# Designing an antibody Fv against an ATP12 family chaperone

The target is a bacterial ATP12 family chaperone protein.

Target sequence (residues unprefixed): ASKIALPKRFYANVSVAPRDDAFAILLDGRPVRTPRQSPLALPTREAADLVAEEWRAQAELIDPSTMPVTRLVNAAIDEGSI

Starting Fv (heavy chain H:, light chain L:, each numbered sequentially): VH: QVQLVQSGAEVKKPGSSVKVSCKASGGNFYMYNISWVRQAPGQGLEWMGWIEPLFQVTNYAQKFQGRVIITADESSNTAYMELNSLKSEDTAVYYCAKNLARDADDKSADDDEDTEIWGQGTMVTVSS VL: DIVLTQTPLSLPVSLGDQASISCRSSQSVVDSKGNTYLHWYLQKPGQSPKLLIYKVSNRASGVPDRFSGSGSGTDFTLKISRVEAEDLGVYFCSQNFSPTSYTFGAGTKLELK

Predicted starting complex, target first:
């Protein structure tokens, strides 16, 4: 009753691609965006790879509790810090 | 094409609560955020808050903090807005909207992620 | 909150006229990368608002080129080069610069003389 069903994983492939002076996360070639709908992009490939690894590691369901780096980066971008 | 269909009109007494639903079809519900905006009769638009369904991230306008609860159910692609402790001044049409991506431009305007779609509105009347 | 002040609040026109609507923000809506988060909507009677112009000057899909937006700093303008009957309604400017505060101007009613 208090549980929220986790979303089903809707993507097969996760990649990192250059975007301006940053590195964007792509799901099946489409850019991921933050909750405020800004690009999810990191200043270094190493940082982007950490985020991409979280998306890649999801199983049949997407579990946000296993994605702390993505959540931190989303918050940082949406608060105007990157 | 993304569509947002809202629940029907409601008449409520002061002090009660209302919960309006907003069902999305088309597009990818997990990739949106959903805003709630209201409009009192003959008045302007007032943003109430938004939710991003995948991470359940919410933000509320200060005016509604403590009275509004915005939720989303990914299994049914539905967002909800609940407003508590209703007063007559809460009489309004309540809209949900899928907001345009913040990096949108002319070159990306046709992308589903780069479109802005509004629901049809739900009239909530608060009267004794 | 960022206050958006629209002028005029009512704009009577004849069909074919040029119309101009002003929106002034109480503070900057420009981020550190130069993006300006000032948008325009049209609401026709009995309808939901519809996005016309985003980020000052970009027309939303399907919006005719008689609509144009301009401005810088805190002063912004929406222009309609030749008003048609379908353009009548209430125009709102809006801003979503702040992550926790989206605001709208009070609206400008474009109506026939």
């Amino acid at each position: 009753a208090s549980k929220i069903a986790l979303p089903k994983r809707f993507y097969a492939n996760v990649s990192v691609a250059p975007r301006d002076d940053a590195f964007a996360i792509l799901l099946d070639g489409r850019p991921v965006r933050t909750p405020r709908q800004s690009p999810l992009a990191l200043p270094t490939r190493e940082a982007a790879d950490l985020v991409a690894e979280e998306w890649r590691a999801q199983a049949e369901l997407i579990d946000p509790s296993t994605m702390p780096v993505t959540r931190l980066v989303n918050a940082a971008i949406d608060e105007g810090s990157i | 094409q993304v569509q947002l269909v809202q629940s029907g009109a409601e008449v409520k007494k002061p002090g009660s609560s209302v919960k309006v639903s907003c069902k999305a079809s088309g597009g990818n519900f997990y990739m949106y955020n959903i805003s709630w905006v209201r409009q009192a009769p003959g008045q302007g638009l007032e943003w109430m808050g938004w939710i991003e369904p995948l991470f359940q991230v919410t933000n509320y306008a200060q005016k509604f903090q403590g009275r509004v609860i915005i939720t989303a159910d990914e299994s049914s692609n539905t967002a909800y807005m609940e407003l508590n402790s209703l007063k007559s001044e809460d009489t309004a049409v309540y809209y949900c909207a899928k907001n345009l991506a913040r990096d949108a431009d002319d070159k990306s305007a046709d992308d589903d992620e780069d479109t802005e779609i509004w629901g049809q509105g739900t009239m909530v009347t608060v009267s004794s | 909150d960022i206050v958006l002040t629209q002028t005029p609040l009512s704009l009577p026109v004849s069909l074919g006229d040029q119309a101009s609507i002003s929106c002034r923000s109480s503070q900057s809506v420009v981020d550190s990368k130069g993006n300006t988060y000032l948008h325009w909507y049209l609401q026709k009677p009995g309808q939901s608002p519809k996005l016309l112009i985003y980020k000052v000057s970009n027309r939303a899909s399907g919006v005719p080129d008689r609509f144009s937006g301009s401005g810088s700093g805190t002063d912004f303008t929406l222009k309609i080069s030749r008003v048609e009957a379908e353009d009548l309604g209430v125009y709102f400017c809006s801003q979503n610069f702040s992550p926790t505060s989206y605001t709208f101007g009070a609206g400008t009613k474009l109506e026939l003389k």

All structures and binding effects here are model predictions, and experiments might show otherwise.

## Design 1: H:E113N

In CDR-H3, H:E113 forms a salt bridge with target R33. Its replacement by asparagine is predicted to be tolerated, with little change, and the starting design stays. H:N113 still rests against R33, while the salt bridge from H:D111 to R30 disappears. The charge at H:113 seems dispensable, perhaps because other acidic residues also pair with R33.

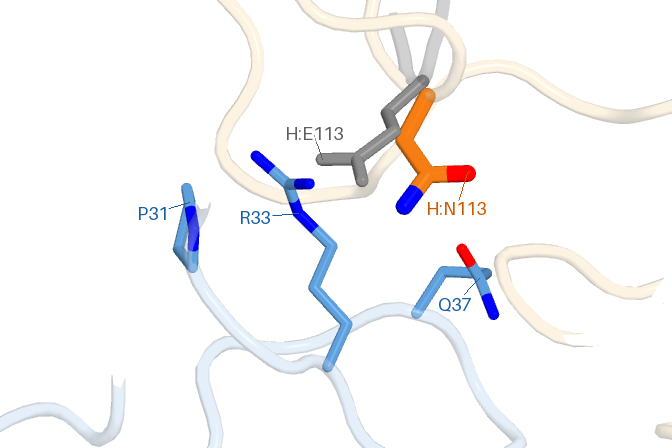
H:E113N near P31, R33 and Q37, with the old side chain gray, the new one orange and target residues blue. Throughout, dashed lines are the polar contacts of just the one model drawn; the text goes by what most predictions agree on, which may be fewer bonds.

## Design 2: H:L54Y, H:F55Y, H:L100F

In CDR-H2, H:L54 touches P7, W55 and I62, while H:F55 nestles among W55, P64, M67, T70 and R71. H:L100 in CDR-H3 only grazes Q37. Together the replacements are predicted to be very damaging, and they are discarded. No reliable binding arrangement emerges. The largely nonpolar patch may not accommodate the tyrosines, but no single replacement can be blamed.

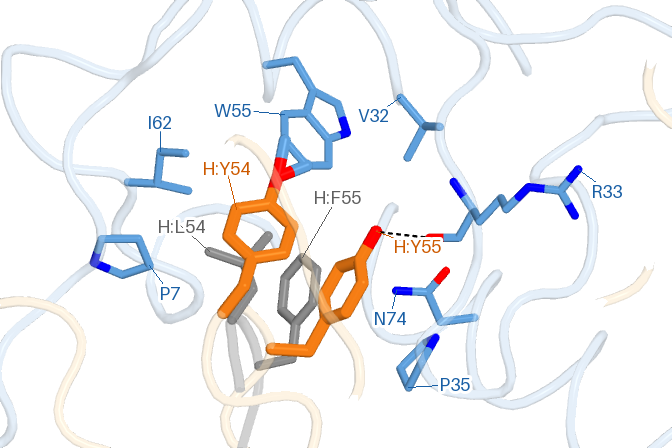
H:L54Y and H:F55Y with target P7, V32, R33, P35, W55, I62 and N74.

## Design 3: H:N33H

H:N33 in CDR-H1 hydrogen-bonds to the backbone of P35. With histidine here, the Fv is predicted to bind more weakly, so asparagine stays. H:H33 leans on Q37 without making that bond. H:R102 also loses its packing against R36 and its backbone bond with Q37, and H:E113 loses its salt bridge. The small amide probably offers a geometry that the ring cannot match.

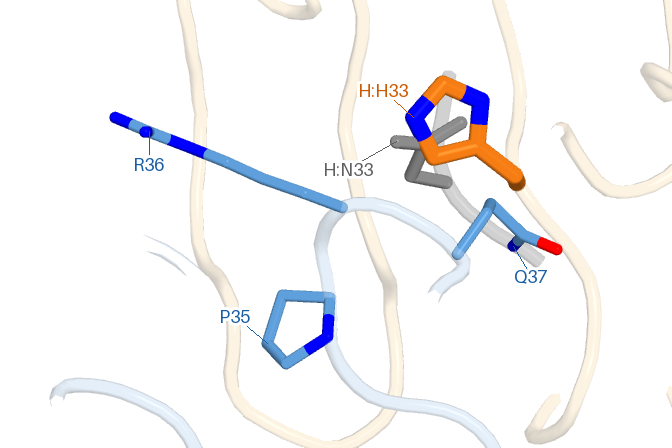
H:N33H beside target P35, R36 and Q37.

## Design 4: H:F55S

Serine replaces the H:F55 ring that lies against W55, P64, M67, T70 and R71. This is expected to hurt greatly and is not kept. The Fv can no longer be placed on the target with confidence. Since nothing else was replaced, the nonpolar bulk of phenylalanine likely anchors the interface.

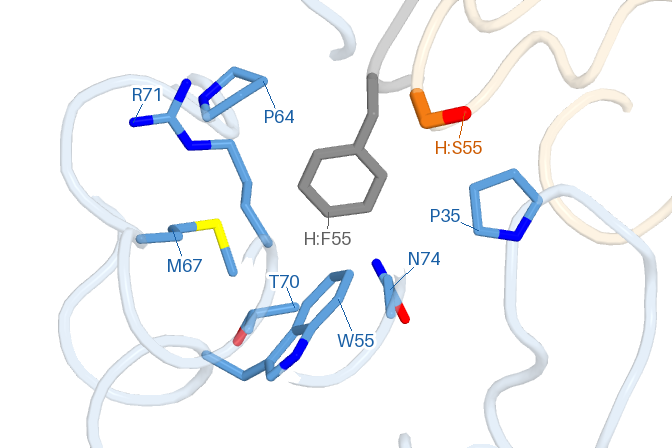
H:F55S among target P35, W55, P64, M67, T70, R71 and N74.

## Design 5: H:N28I

H:N28 in CDR-H1 makes only glancing contact with F10. Isoleucine is predicted to be advantageous, and this becomes the best design so far. H:I28 packs against F10, although the salt bridge from H:D111 to R30 is lost. A branched hydrocarbon plausibly suits the aromatic ring better than a polar amide does.

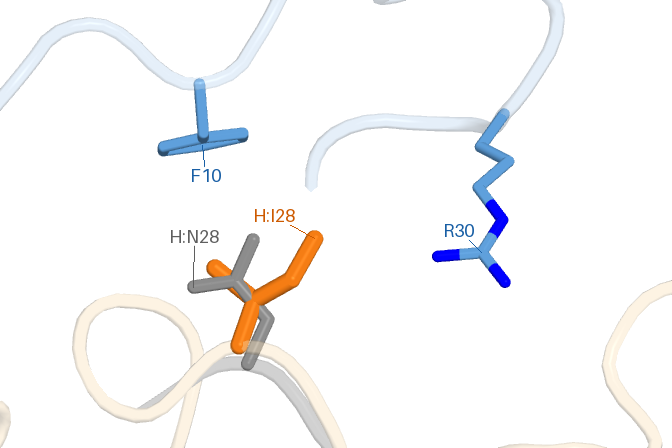
H:N28I with target F10 and R30.

## Design 6: H:V57L, L:S98P

H:V57 in CDR-H2 touches P35, and the backbone of L:S98 in CDR-L3 hydrogen-bonds to R36. This design is predicted to bind much more weakly and is set aside. H:L57 still meets P35, but L:P98 has no lasting target contact. H:M31 trades its backbone bond to Q37 for contact with R30, H:F55 loses T70, and H:R102 no longer holds its charge near R36. Proline may distort its loop, or leucine may crowd P35; the two effects cannot be separated.

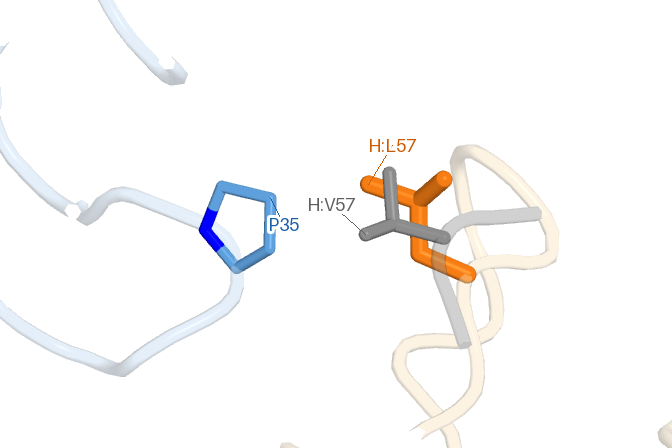
H:V57L next to target P35.

## Design 7: H:F55Y, H:A101D, H:D114E

In the best design so far, H:F55 contacts W55, P64, T70 and R71. In CDR-H3, H:A101 touches R33 and H:D114 has no stable partner. The combination is expected to hurt badly and is dropped.

H:D101 gains a salt bridge to R33 and H:E114 remains unengaged, but the Fv shifts. H:Y55 now lies along R33, T34 and P35, hydrogen-bonding to the R33 backbone. H:N33 and H:E52 lose their interactions with P35, and H:M31 loses its bond to Q37. The added hydroxyl may favor a more polar site, though the other replacements could contribute.

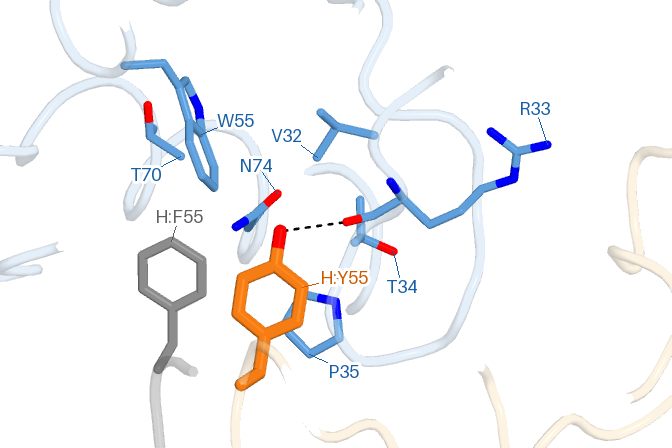
H:F55Y with target V32, R33, T34, P35, W55, T70 and N74.

## Design 8: H:Y30V, H:E113W, H:D114Y

H:Y30 in CDR-H1 rests on P7 and F10, while neither H:E113 nor H:D114 consistently reaches the target at this stage. The new Fv is predicted to bind more tightly, and all three replacements carry forward. H:V30 keeps both partners, H:W113 lies against F10 and R30, and H:Y114 meets R33. H:M31 gains W55 as H:A101 loses R33. Broader packing may explain the gain, but no replacement can be credited alone.

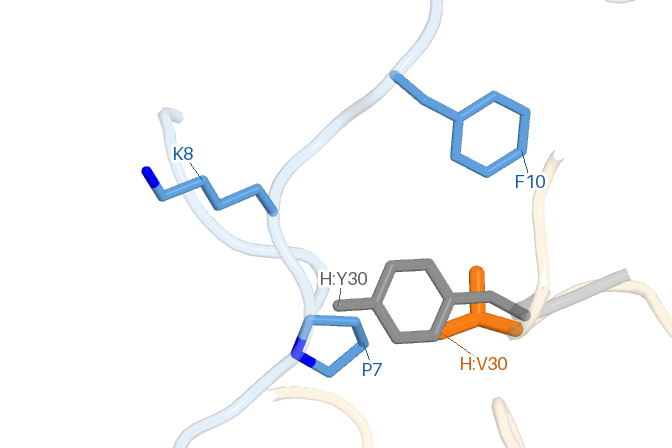
H:Y30V near target P7, K8 and F10.

## Design 9: H:V30R

Arginine replaces H:V30, which touches P7 and F10. The change is predicted to be damaging, so valine remains. H:R30 keeps F10 but loses P7. Both tyrosine and valine reach that proline, suggesting that an uncharged packing surface matters more here than size.

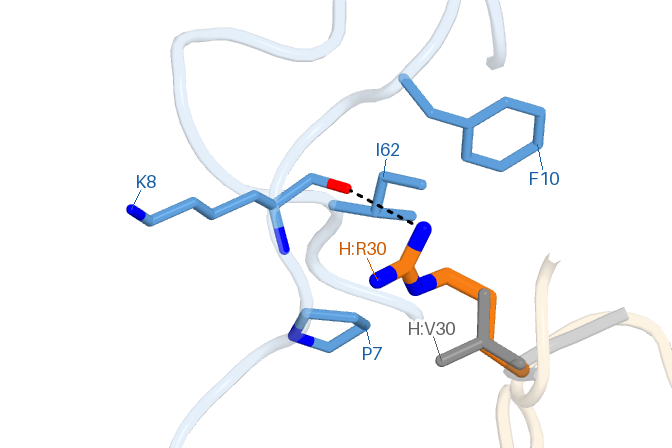
H:V30R with target P7, K8, F10 and I62.

## Design 10: H:R102L, H:Y114D

H:R102 in CDR-H3 contacts R36 and Q37 and shares a backbone hydrogen bond with Q37, but its positive charge sits close to that of R36. H:Y114 rests against R33. The pair of replacements is expected to help and gives the new best design so far.

H:L102 packs against R33 and Q37, and the restored H:D114 forms a salt bridge with R33. H:D103 loses its bridges to R19 and R33, and H:V30 loses F10. Both replacements make the loop more negative, which probably suits this arginine-rich surface.

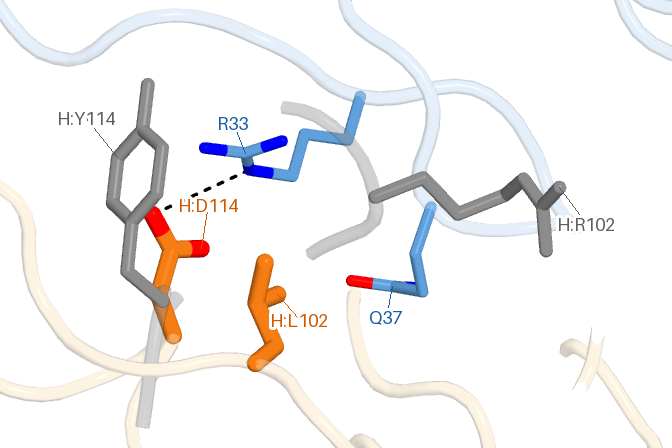
H:R102L and H:Y114D by target R33 and Q37, with the old binder laid onto the new pose.

## Design 11: H:M31Y, H:N33L, L:V56A

H:M31 in CDR-H1 touches F10 and W55, and H:N33 bonds to the P35 backbone while contacting Q37. L:V56 in CDR-L2 has no regular target contact. Far weaker binding is predicted, and none of the replacements is kept. The modelled complex is too uncertain to read contacts from. Leucine's side chain cannot make asparagine's hydrogen bond, a possible cause consistent with design 3, though the other changes may matter too.

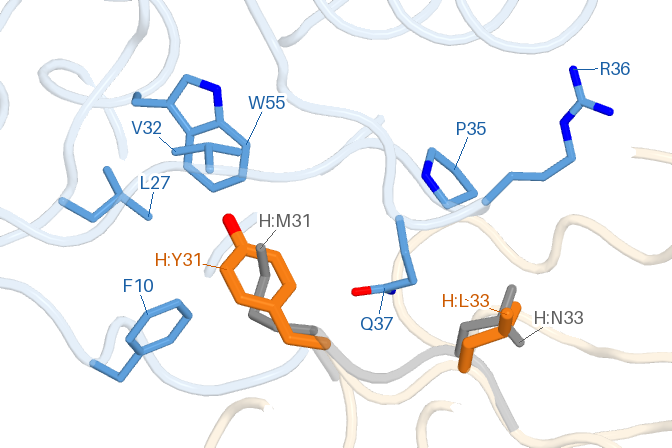
H:M31Y and H:N33L with target F10, L27, V32, P35, R36, Q37 and W55.

## Design 12: H:L54P, H:F55V

H:L54 sits against P7, W55 and I62, beside H:F55 in its site between W55, P64, M67, T70 and R71. These replacements are predicted to be severely damaging and are discarded. No dependable pose results. Valine likely fills too little of the site, and proline may also bend the loop.

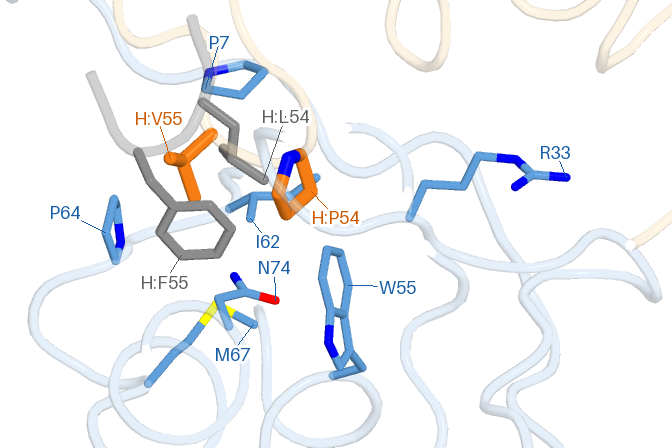
H:L54P and H:F55V among target P7, R33, W55, I62, P64, M67 and N74.

## Design 13: H:Q56E, H:W113Q

H:Q56 in CDR-H2 contacts I4, and H:W113 contacts F10 and R30. The pair is predicted to be tolerated without clear gain, so the best design so far stands. H:E56 only brushes I4 and H:Q113 loses regular contact, while H:V30 regains F10 and H:N99 settles against Q37. Those gains may compensate, or the tryptophan may contribute less than its contacts suggest.

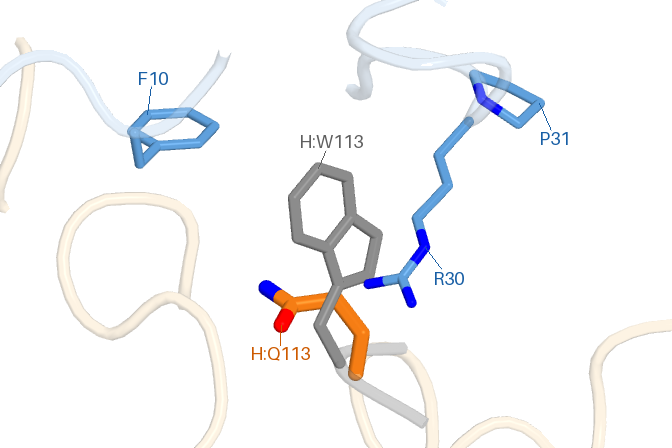
H:W113Q near target F10, R30 and P31.

## Design 14: H:I28F, H:F55D, L:Y102R

H:I28 touches F10, H:F55 occupies its site beside W55, and L:Y102 in CDR-L3 skims R36. The replacements are expected to hurt greatly and are not adopted. The Fv finds no well-defined placement. Burying aspartate in a largely nonpolar site is a likely cost, and L:R102 might also repel R36.

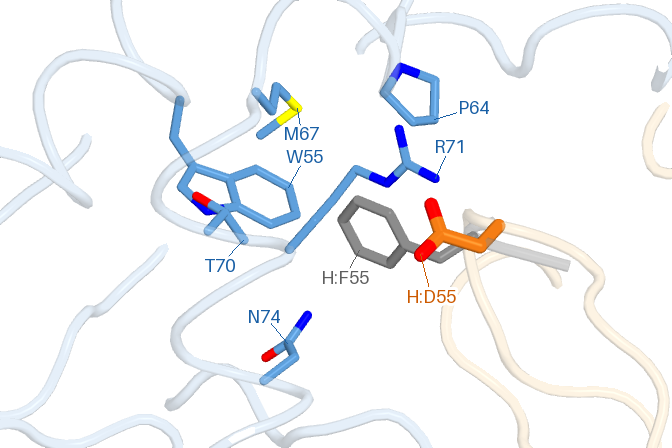
H:F55D with target W55, P64, M67, T70, R71 and N74.

## Design 15: H:N33W, H:N99Q, H:W113S

H:N33 bonds to the P35 backbone and touches Q37, H:N99 in CDR-H3 grazes Q37, and H:W113 lies against F10 and R30. This design is predicted to bind far more weakly and is dropped.

H:W33 contacts R36 and Q37 without the P35 bond, H:Q99 still only grazes Q37, and H:S113 hydrogen-bonds to R33. H:A101 takes over R33 and Q37 from H:L102, H:V30 regains F10, and H:M31 loses W55. As with histidine, a ring at H:33 may disturb its neighbors, although its effect is not isolated here.

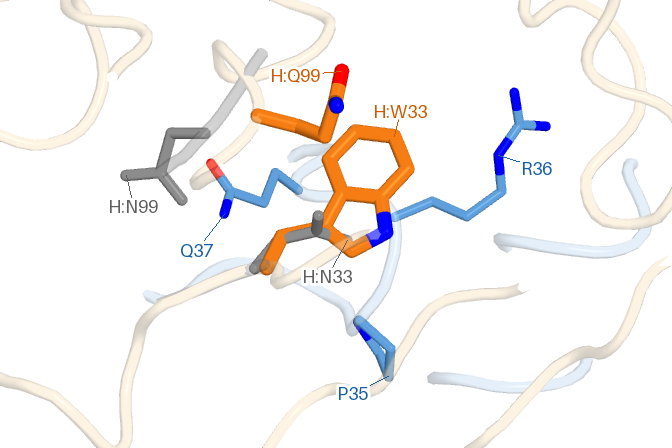
H:N33W and H:N99Q beside target P35, R36 and Q37.

## The best design overall

Design 10 is the best, and it is predicted to bind much more tightly than the start. It carries H:N28I, H:Y30V, H:R102L and H:E113W, with H:114 back at its original aspartate.

Final sequence: VH: QVQLVQSGAEVKKPGSSVKVSCKASGGIFVMYNISWVRQAPGQGLEWMGWIEPLFQVTNYAQKFQGRVIITADESSNTAYMELNSLKSEDTAVYYCAKNLALDADDKSADDDWDTEIWGQGTMVTVSS VL: DIVLTQTPLSLPVSLGDQASISCRSSQSVVDSKGNTYLHWYLQKPGQSPKLLIYKVSNRASGVPDRFSGSGSGTDFTLKISRVEAEDLGVYFCSQNFSPTSYTFGAGTKLELK

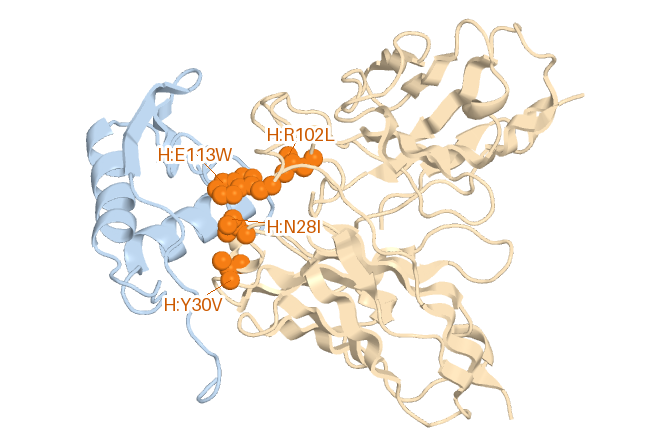
The final complex, with the target pale blue, the binder pale orange and side chains that differ from the start as orange spheres.

## What this target wants from a binder

The predictions favor phenylalanine at H:55, seated among W55, P64, M67, T70 and R71, with H:L54 alongside. They also favor asparagine at H:33 to hydrogen-bond to the P35 backbone. Every design that replaces H:F55 or H:N33 is predicted to bind more weakly, although only H:F55S and H:N33H are tested alone.

Around P7 and F10, the predictions favor nonpolar side chains such as H:I28 and H:V30. Facing R30, R33 and R36, they favor an acidic CDR-H3, with neutral H:L102 and negative H:D114 supported as a pair. H:113 appears permissive.

The changes to avoid are small or polar residues at H:55, loss of the amide at H:33 and arginine at H:30. On less direct evidence, the predictions also discourage positive charge near R36 and the combination of H:V57L with L:S98P.